# Substitutions in a minibinder against an IrrE N-terminal-like domain

A tyrosine set among strands and flanking loops is the landmark of this site on the target, an IrrE N-terminal-like domain-containing protein from Eubacteriales.

Target sequence: MSNIKSIVHELLKKYNTNSPYQLCELLDIEVFKCELGTIKGYYHHAYRIKQIYLNSNLSRREEKLVLAHELGHAIMHPNSNTPFFKANTFTSIDKLEKQANTFAMHCLISDNDLYECSNYTVSQLSILFGYDEELISLRLS

Starting minibinder, 63 residues: SIVEDIFAKVKIKSEGKSNEEAKSIAINELSKAIKKNPDLSEEEKVEVIAEHGLTLIEFIAAR

Backbone model:
Amino acid sequence: MSNIKSIVHELLKKYNTNSPYQLCELLDIEVFKCELGTIKGYYHHAYRIKQIYLNSNLSRREEKLVLAHELGHAIMHPNSNTPFFKANTFTSIDKLEKQANTFAMHCLISDNDLYECSNYTVSQLSILFGYDEELISLRLS
Amino acid sequence: SIVEDIFAKVKIKSEGKSNEEAKSIAINELSKAIKKNPDLSEEEKVEVIAEHGLTLIEFIAAR
Repeated sequence: MSNIKSIVHELLKKYNTNSPYQLCELLDIEVFKCELGTIKGYYHHAYRIKQIYLNSNLSRREEKLVLAHELGHAIMHPNSNTPFFKANTFTSIDKLEKQANTFAMHCLISDNDLYECSNYTVSQLSILFGYDEELISLRLS
Repeated sequence: SIVEDIFAKVKIKSEGKSNEEAKSIAINELSKAIKKNPDLSEEEKVEVIAEHGLTLIEFIAAR
């Protein structure tokens, strides 16, 4: 958690942006939109090419969240080529997914955003930012 | 083969298009072809898309 906050802070500062779309562009991460059935997004790294696939059926808000989540994998789990395809690896899928969600929340909700909402409950922040309370709690912890 | 058919369609549809437009066309044609396969789980389909997507990226760069 604290390590992930530092990773995100340094990344956003280095590139002077909090847009996951701009960060992918600046980091040479290919982003594709196509129909993926029920899969929301997917990070893949092979032959020095990092790719993120986004389901074309996502809402704009959900797409931004999914992209920030997959960017978290690209930054923190760059050599985990297909955690989704390799569910039987030595690394717990739930742990990597929680880390990627934590990354996404720090990327999409800045400390300044929270300072401006100092009196808001978790439920109110969930409504304001449009993310589930479980995700908001990851940002606050 | 299905991959050769995909490349042929992409070559035609991407003629005169930017590399970014051509990549989008290529990934969408691949996704359409893979979606039709009843023997693949959704997870397997994504893996196949990603594996062939690397080849299509190289194809677009060389077109």

All structures are computed, as is every judgment that binding rises, falls or holds; nothing is measured. Each mutant is made from, and compared with, the best design so far, called the template.

## K23E

One would expect the K23E mutant to bind more weakly than the template, here the starting design. The substitution reverses a charge in binder helix 2. Neither design can be placed reliably on the target, so contacts cannot explain the loss. K23 stays.

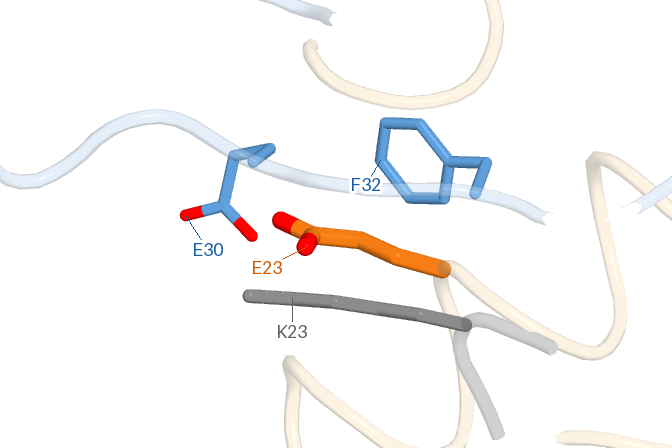
K23E, with the old side chain in gray, the new one in orange and target residues E30 and F32 in blue. The close-ups each come from a single predicted structure, whose polar contacts are dashed; only those that persist from model to model count as bonds in the text.

## N28Q/E42D

Set against the template, N28Q/E42D is far superior in predicted binding. The binder now takes a defined position. In helix 3, D42 lies against target G37 and hydrogen bonds to both the backbone and side chain of target T38, while Q28 in helix 2 only grazes target K33.

A short carboxylate suits a loop offering backbone and hydroxyl donors, but neither substitution is tested alone, so the credit belongs to the pair. This mutant becomes the template.

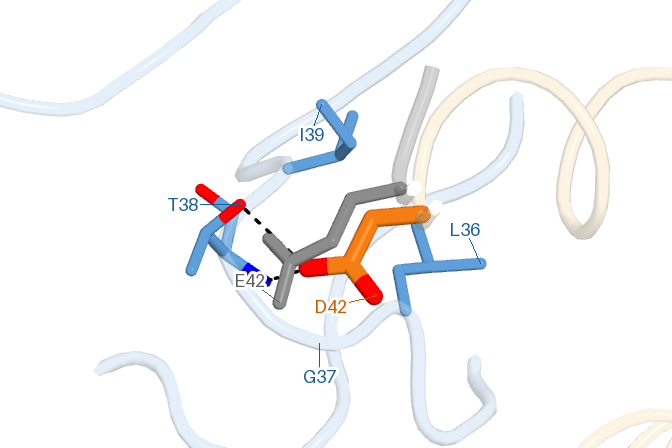
E42D beside target L36, G37, T38 and I39.

## D42G/A50K

For D42G/A50K, the computed result is a large loss of binding relative to the template, and the complex is no longer well defined. Glycine lacks the carboxylate that D42 offers target T38. Binder A50, in helix 3, nestles against target Y42, H44 and Y53, with its backbone hydrogen bonded to Q51, and lysine may be too long for that space. Either change could be responsible, and neither is kept.

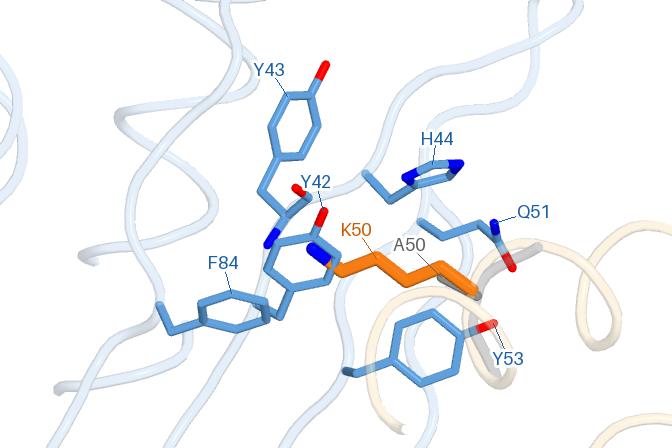
A50K, overlaid on the template's pose, with target Y42, Y43, H44, Q51, Y53 and F84.

## V46A/A50P

With V46A/A50P in place, predicted binding falls sharply, and no reliable placement remains. In the template, binder V46 fits against target L36, I39, Y42 and F84. Alanine would cover less of this hydrophobic patch, while proline at position 50 could distort helix 3 where it meets the target's rings. The two effects cannot be separated, and the template stands.

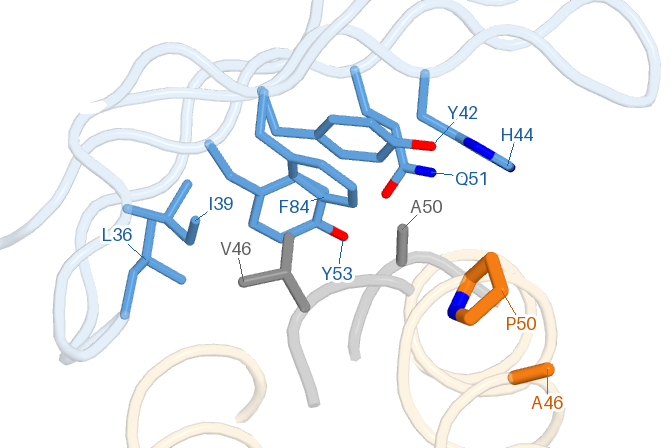
V46A/A50P, overlaid on the template's pose, with target L36, I39, Y42, H44, Q51, Y53 and F84.

## K23H/E47W

Introduced into the template, K23H/E47W produces a large loss in modelled binding and leaves the binder's position uncertain. Binder K23 normally rests on target E30 and F32 and forms a salt bridge with E30, which a shorter, mostly neutral histidine is unlikely to preserve. Tryptophan also adds bulk where E47, in helix 3, meets target F84. Both are dropped.

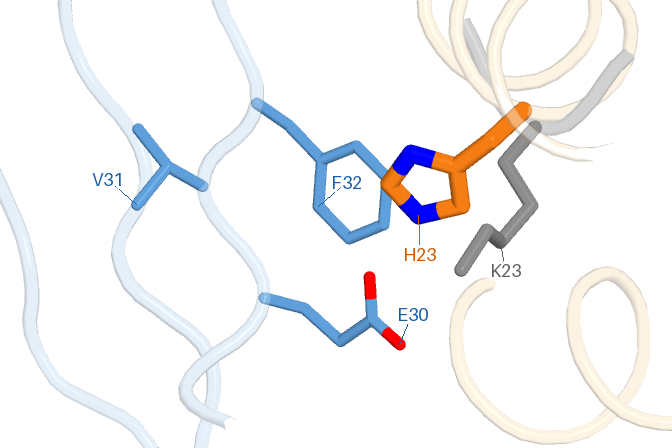
K23H, overlaid on the template's pose, with target E30, V31 and F32.

## E47I/G53Q

One would expect E47I/G53Q to bind far more weakly than the template. The mutant has no dependable binding geometry. Binder G53, in helix 3, lightly touches target Q51 and Y53, so glutamine may crowd them. Isoleucine puts a branched side chain beside target F84 and may share the blame. The template is unchanged.

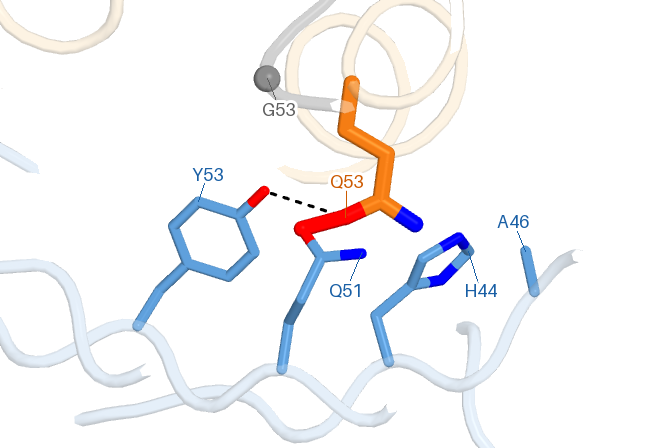
G53Q with target H44, A46, Q51 and Y53.

## D42M/I49R

Compared with the template, D42M/I49R is computed to be a far inferior binder, without a settled position. Methionine cannot reproduce the aspartate's hydrogen bonds to target T38, and arginine brings a charge to where binder I49, in helix 3, makes nonpolar contact with target Y53. Both are plausible costs, and the pair is discarded.

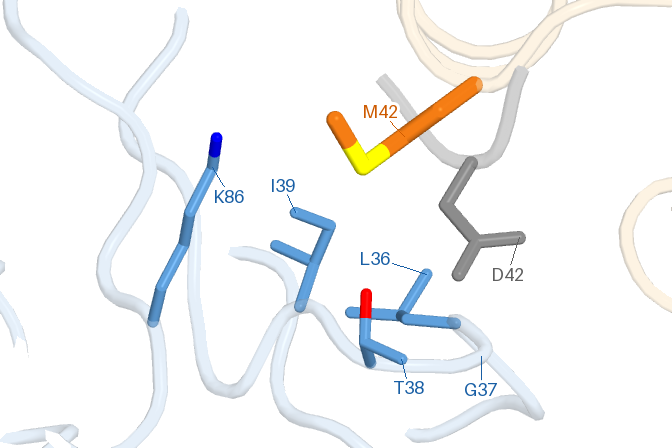
D42M, overlaid on the template's pose, with target L36, G37, T38, I39 and K86.

## S31L/D42S

The prediction for S31L/D42S is a heavy loss of binding, with no trustworthy complex. Binder S31, in helix 2, sits against target C34 and hydrogen bonds to the backbone of E35; leucine is larger and has no hydroxyl. Serine at position 42 is still polar, but may lack the reach or charge to hold target T38. Neither is carried forward.

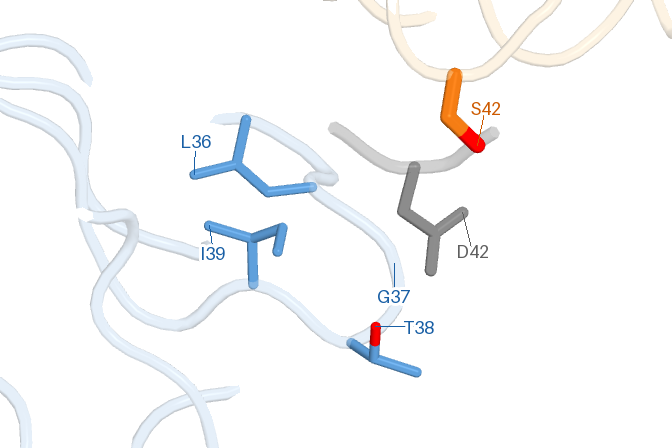
D42S, overlaid on the template's pose, with target L36, G37, T38 and I39.

## D42Y

With D42Y in place, modelled binding drops steeply and the defined pose disappears. This single substitution shows that position 42 matters in its own right. The bulky ring probably cannot fit beside target G37 and hydrogen bond to T38 as aspartate does. D42 stays.

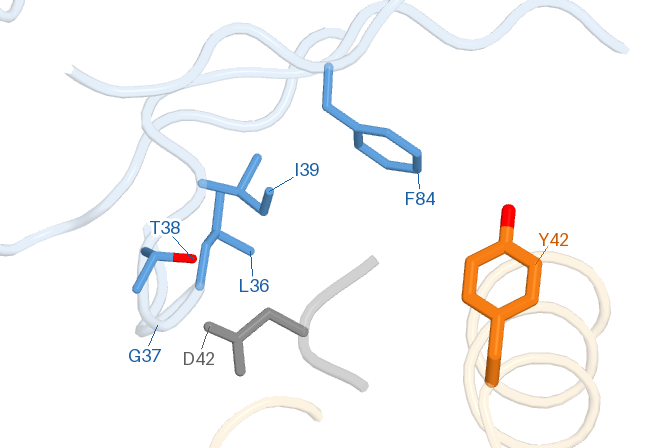
D42Y, overlaid on the template's pose, with target L36, G37, T38, I39 and F84.

## E47S

Introduced into the template, E47S produces essentially no change in predicted binding. Glutamate leans on target F84 whereas serine only brushes it, suggesting that neither this contact nor the charge contributes much. The template keeps E47.

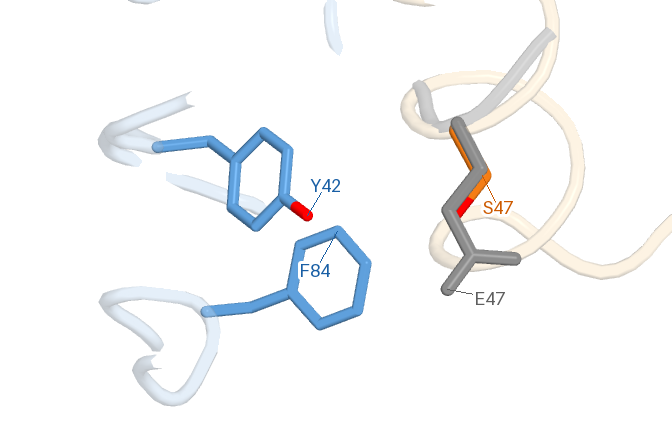
E47S with target Y42 and F84.

## V46F

One would expect V46F to bind much more weakly than the template. Valine's contacts with target L36, I39, Y42 and F84 give way to an ill-defined complex. Phenylalanine is also hydrophobic, so the likely problem is size or shape: the patch seems to have room for valine but not for a ring. V46 stays.

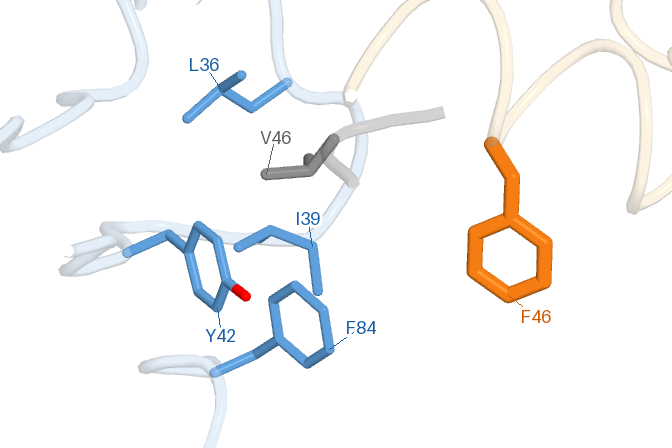
V46F, overlaid on the template's pose, with target L36, I39, Y42 and F84.

## E47G

Set against the template, E47G is inferior in computed binding. Glycine retains only a glancing contact with target F84, but so does the tolerated serine, so contacts do not explain the difference. Glycine's flexibility may instead destabilize helix 3. It is not kept.

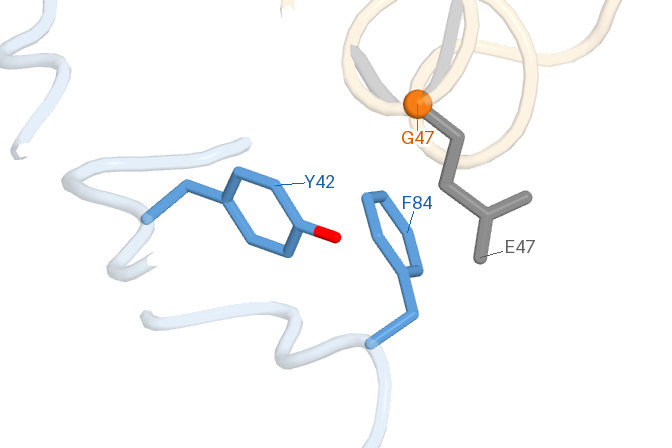
E47G with target Y42 and F84.

## E43Q/E47D

For E43Q/E47D, the modelled result is a large loss of binding, and the binder cannot be positioned with confidence. In the template, E43 of helix 3 contacts target I39, F84 and K86, forming a salt bridge with the lysine. Glutamine removes that charge, while aspartate at position 47 is shorter than glutamate and favors helices less. Either may contribute, and both glutamates remain.

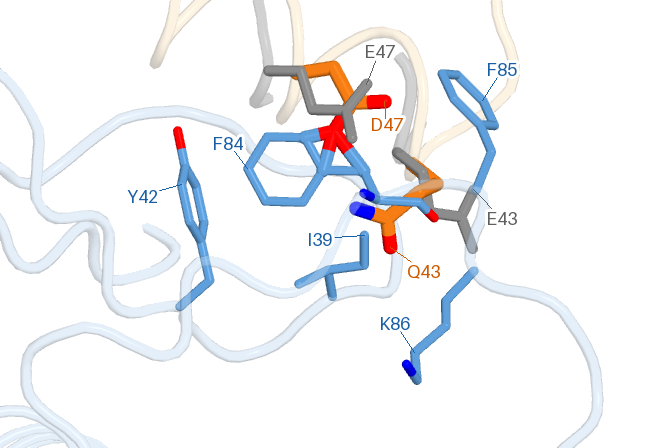
E43Q/E47D with target I39, Y42, F84, F85 and K86.

## I27L

With I27L in place, predicted binding falls a long way, and the pose becomes unreliable. Binder I27, in helix 2, fits against target F32, C34 and Y53. Leucine has the same size and similar hydrophobicity but branches farther from the backbone, which suggests that this spot selects for shape. I27 stays.

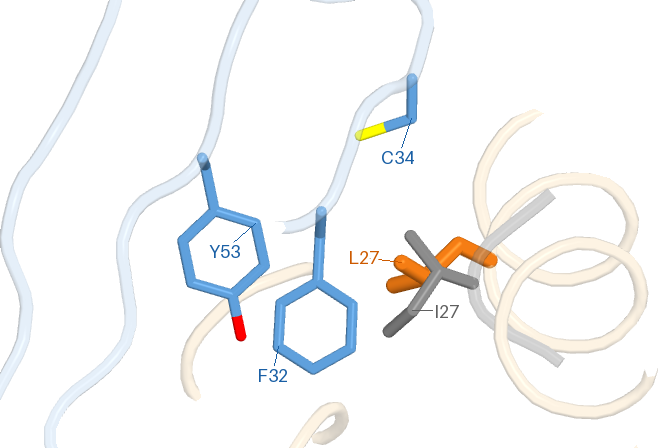
I27L with target F32, C34 and Y53.

## G53T

Introduced into the template, G53T produces a loss in computed binding. Where glycine only skims target Q51 and Y53, threonine presses against F32 and Y53 and hydrogen bonds to the tyrosine. Elsewhere, however, binder I27 loses its contact with target Y53, and binder A50 its backbone hydrogen bond to target Q51. The new contacts appear to displace more valuable ones, and G53 stays.

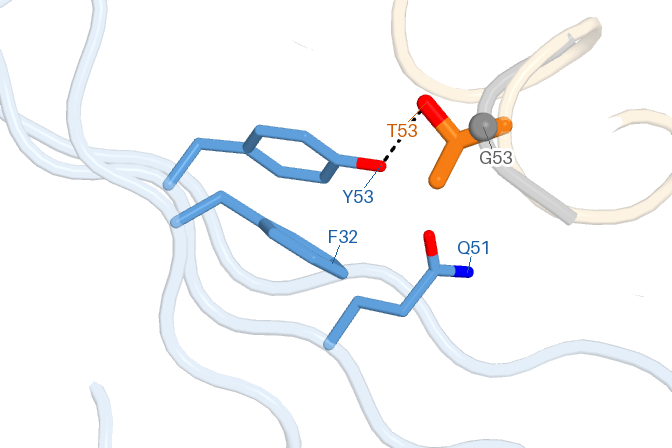
G53T with target F32, Q51 and Y53.

## K35M

One would expect K35M to bind far more tightly than the template. In helix 2, the lysine's salt bridge with target E35 is replaced by methionine lying against both E35 and L36. An exposed salt bridge often gains little over hydration, so covering this loop with a flexible nonpolar chain may be worth more.

The gain comes even though binder D42 no longer rests on target G37, nor binder E47 on target F84. K35M joins N28Q/E42D in the template.

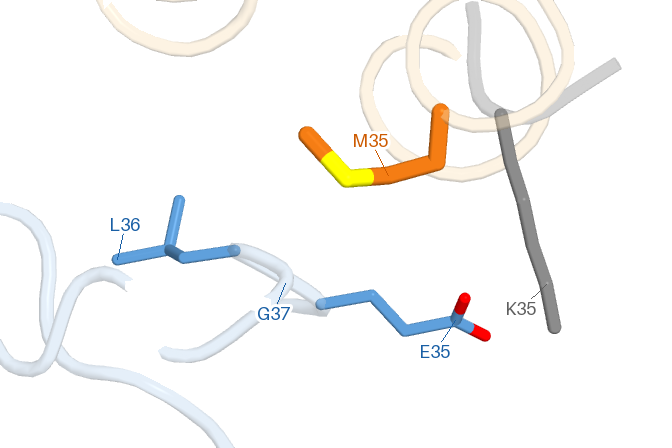
K35M with target E35, L36 and G37.

## E47Q

Set against the new template, E47Q is about equal in predicted binding. Glutamine turns a marginal contact with target Y42 into a hydrogen bond, which perhaps only replaces one made with water. The template keeps E47.

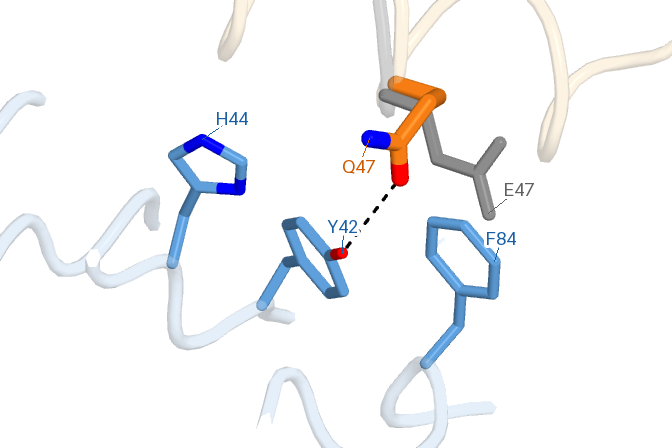
E47Q with target Y42, H44 and F84.

## M35I/A50M

For M35I/A50M, the computed result is a large loss of binding. Binder I35 still contacts target E35 and L36, and M50 still contacts target Y42, H44 and Y53, but its backbone hydrogen bond to Q51 is gone. Binder I49 also parts from target Y53, and binder L54 from target Q51.

The larger residue at position 50 may lift helix 3 away, although isoleucine's share cannot be separated. An unfavorable approach of binder E20 to target E30 disappears too, evidently without compensating. The template stands.

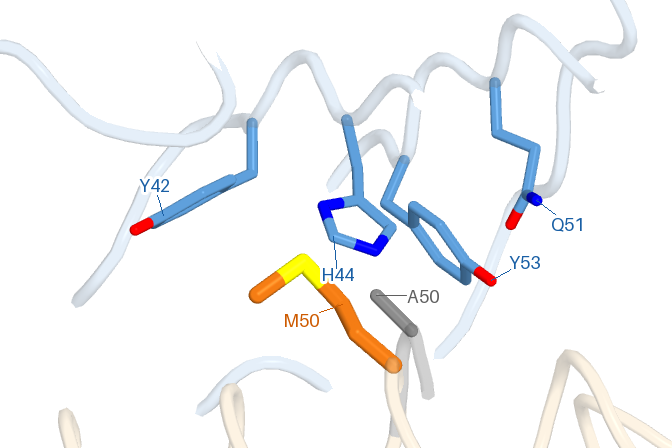
A50M with target Y42, H44, Q51 and Y53.

## N28Q/K35M/E42D

The best design overall carries N28Q/K35M/E42D. It has a confidently modelled interface and is predicted to bind far better than the start.

Final sequence: SIVEDIFAKVKIKSEGKSNEEAKSIAIQELSKAIMKNPDLSDEEKVEVIAEHGLTLIEFIAAR

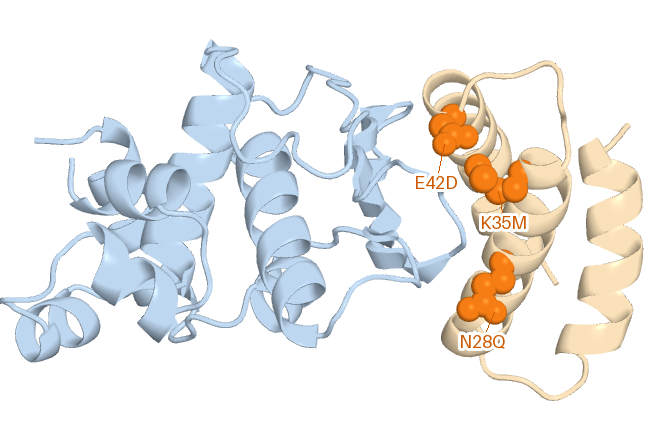
The whole final complex, with the target in pale blue, the binder in pale orange and side chains that differ from the start as orange spheres.

## What the target wants from a binder

The predictions favor closely fitted nonpolar side chains, presented by helices 2 and 3, over the target's strands. Binder I27, I49 and A50 surround target Y53, while binder V46 covers target L36, I39 and Y42. Single substitutions support isoleucine at 27, valine at 46 and glycine at 53; the case for I49 and a small residue at 50 rests on double mutants. Binder L54 and I57 extend the interface around target Q51 but are untested.

Along the target's loop from E35 to I39, the predictions favor aspartate at binder position 42, hydrogen bonded to target T38, and methionine at 35, against target E35 and L36. In the final model, binder S31 also hydrogen bonds to that loop's backbone, binder K23 pairs with target E30, and binder E43 now rests on target F85. All seem worth keeping, on less direct evidence. Position 47 accepts glutamate, serine or glutamine, but fares worse with glycine.

The changes to avoid are added bulk at binder positions 46, 50 and 53, altered branching at 27, loss of the aspartate at 42, and new contacts that come at the expense of their neighbors' fit.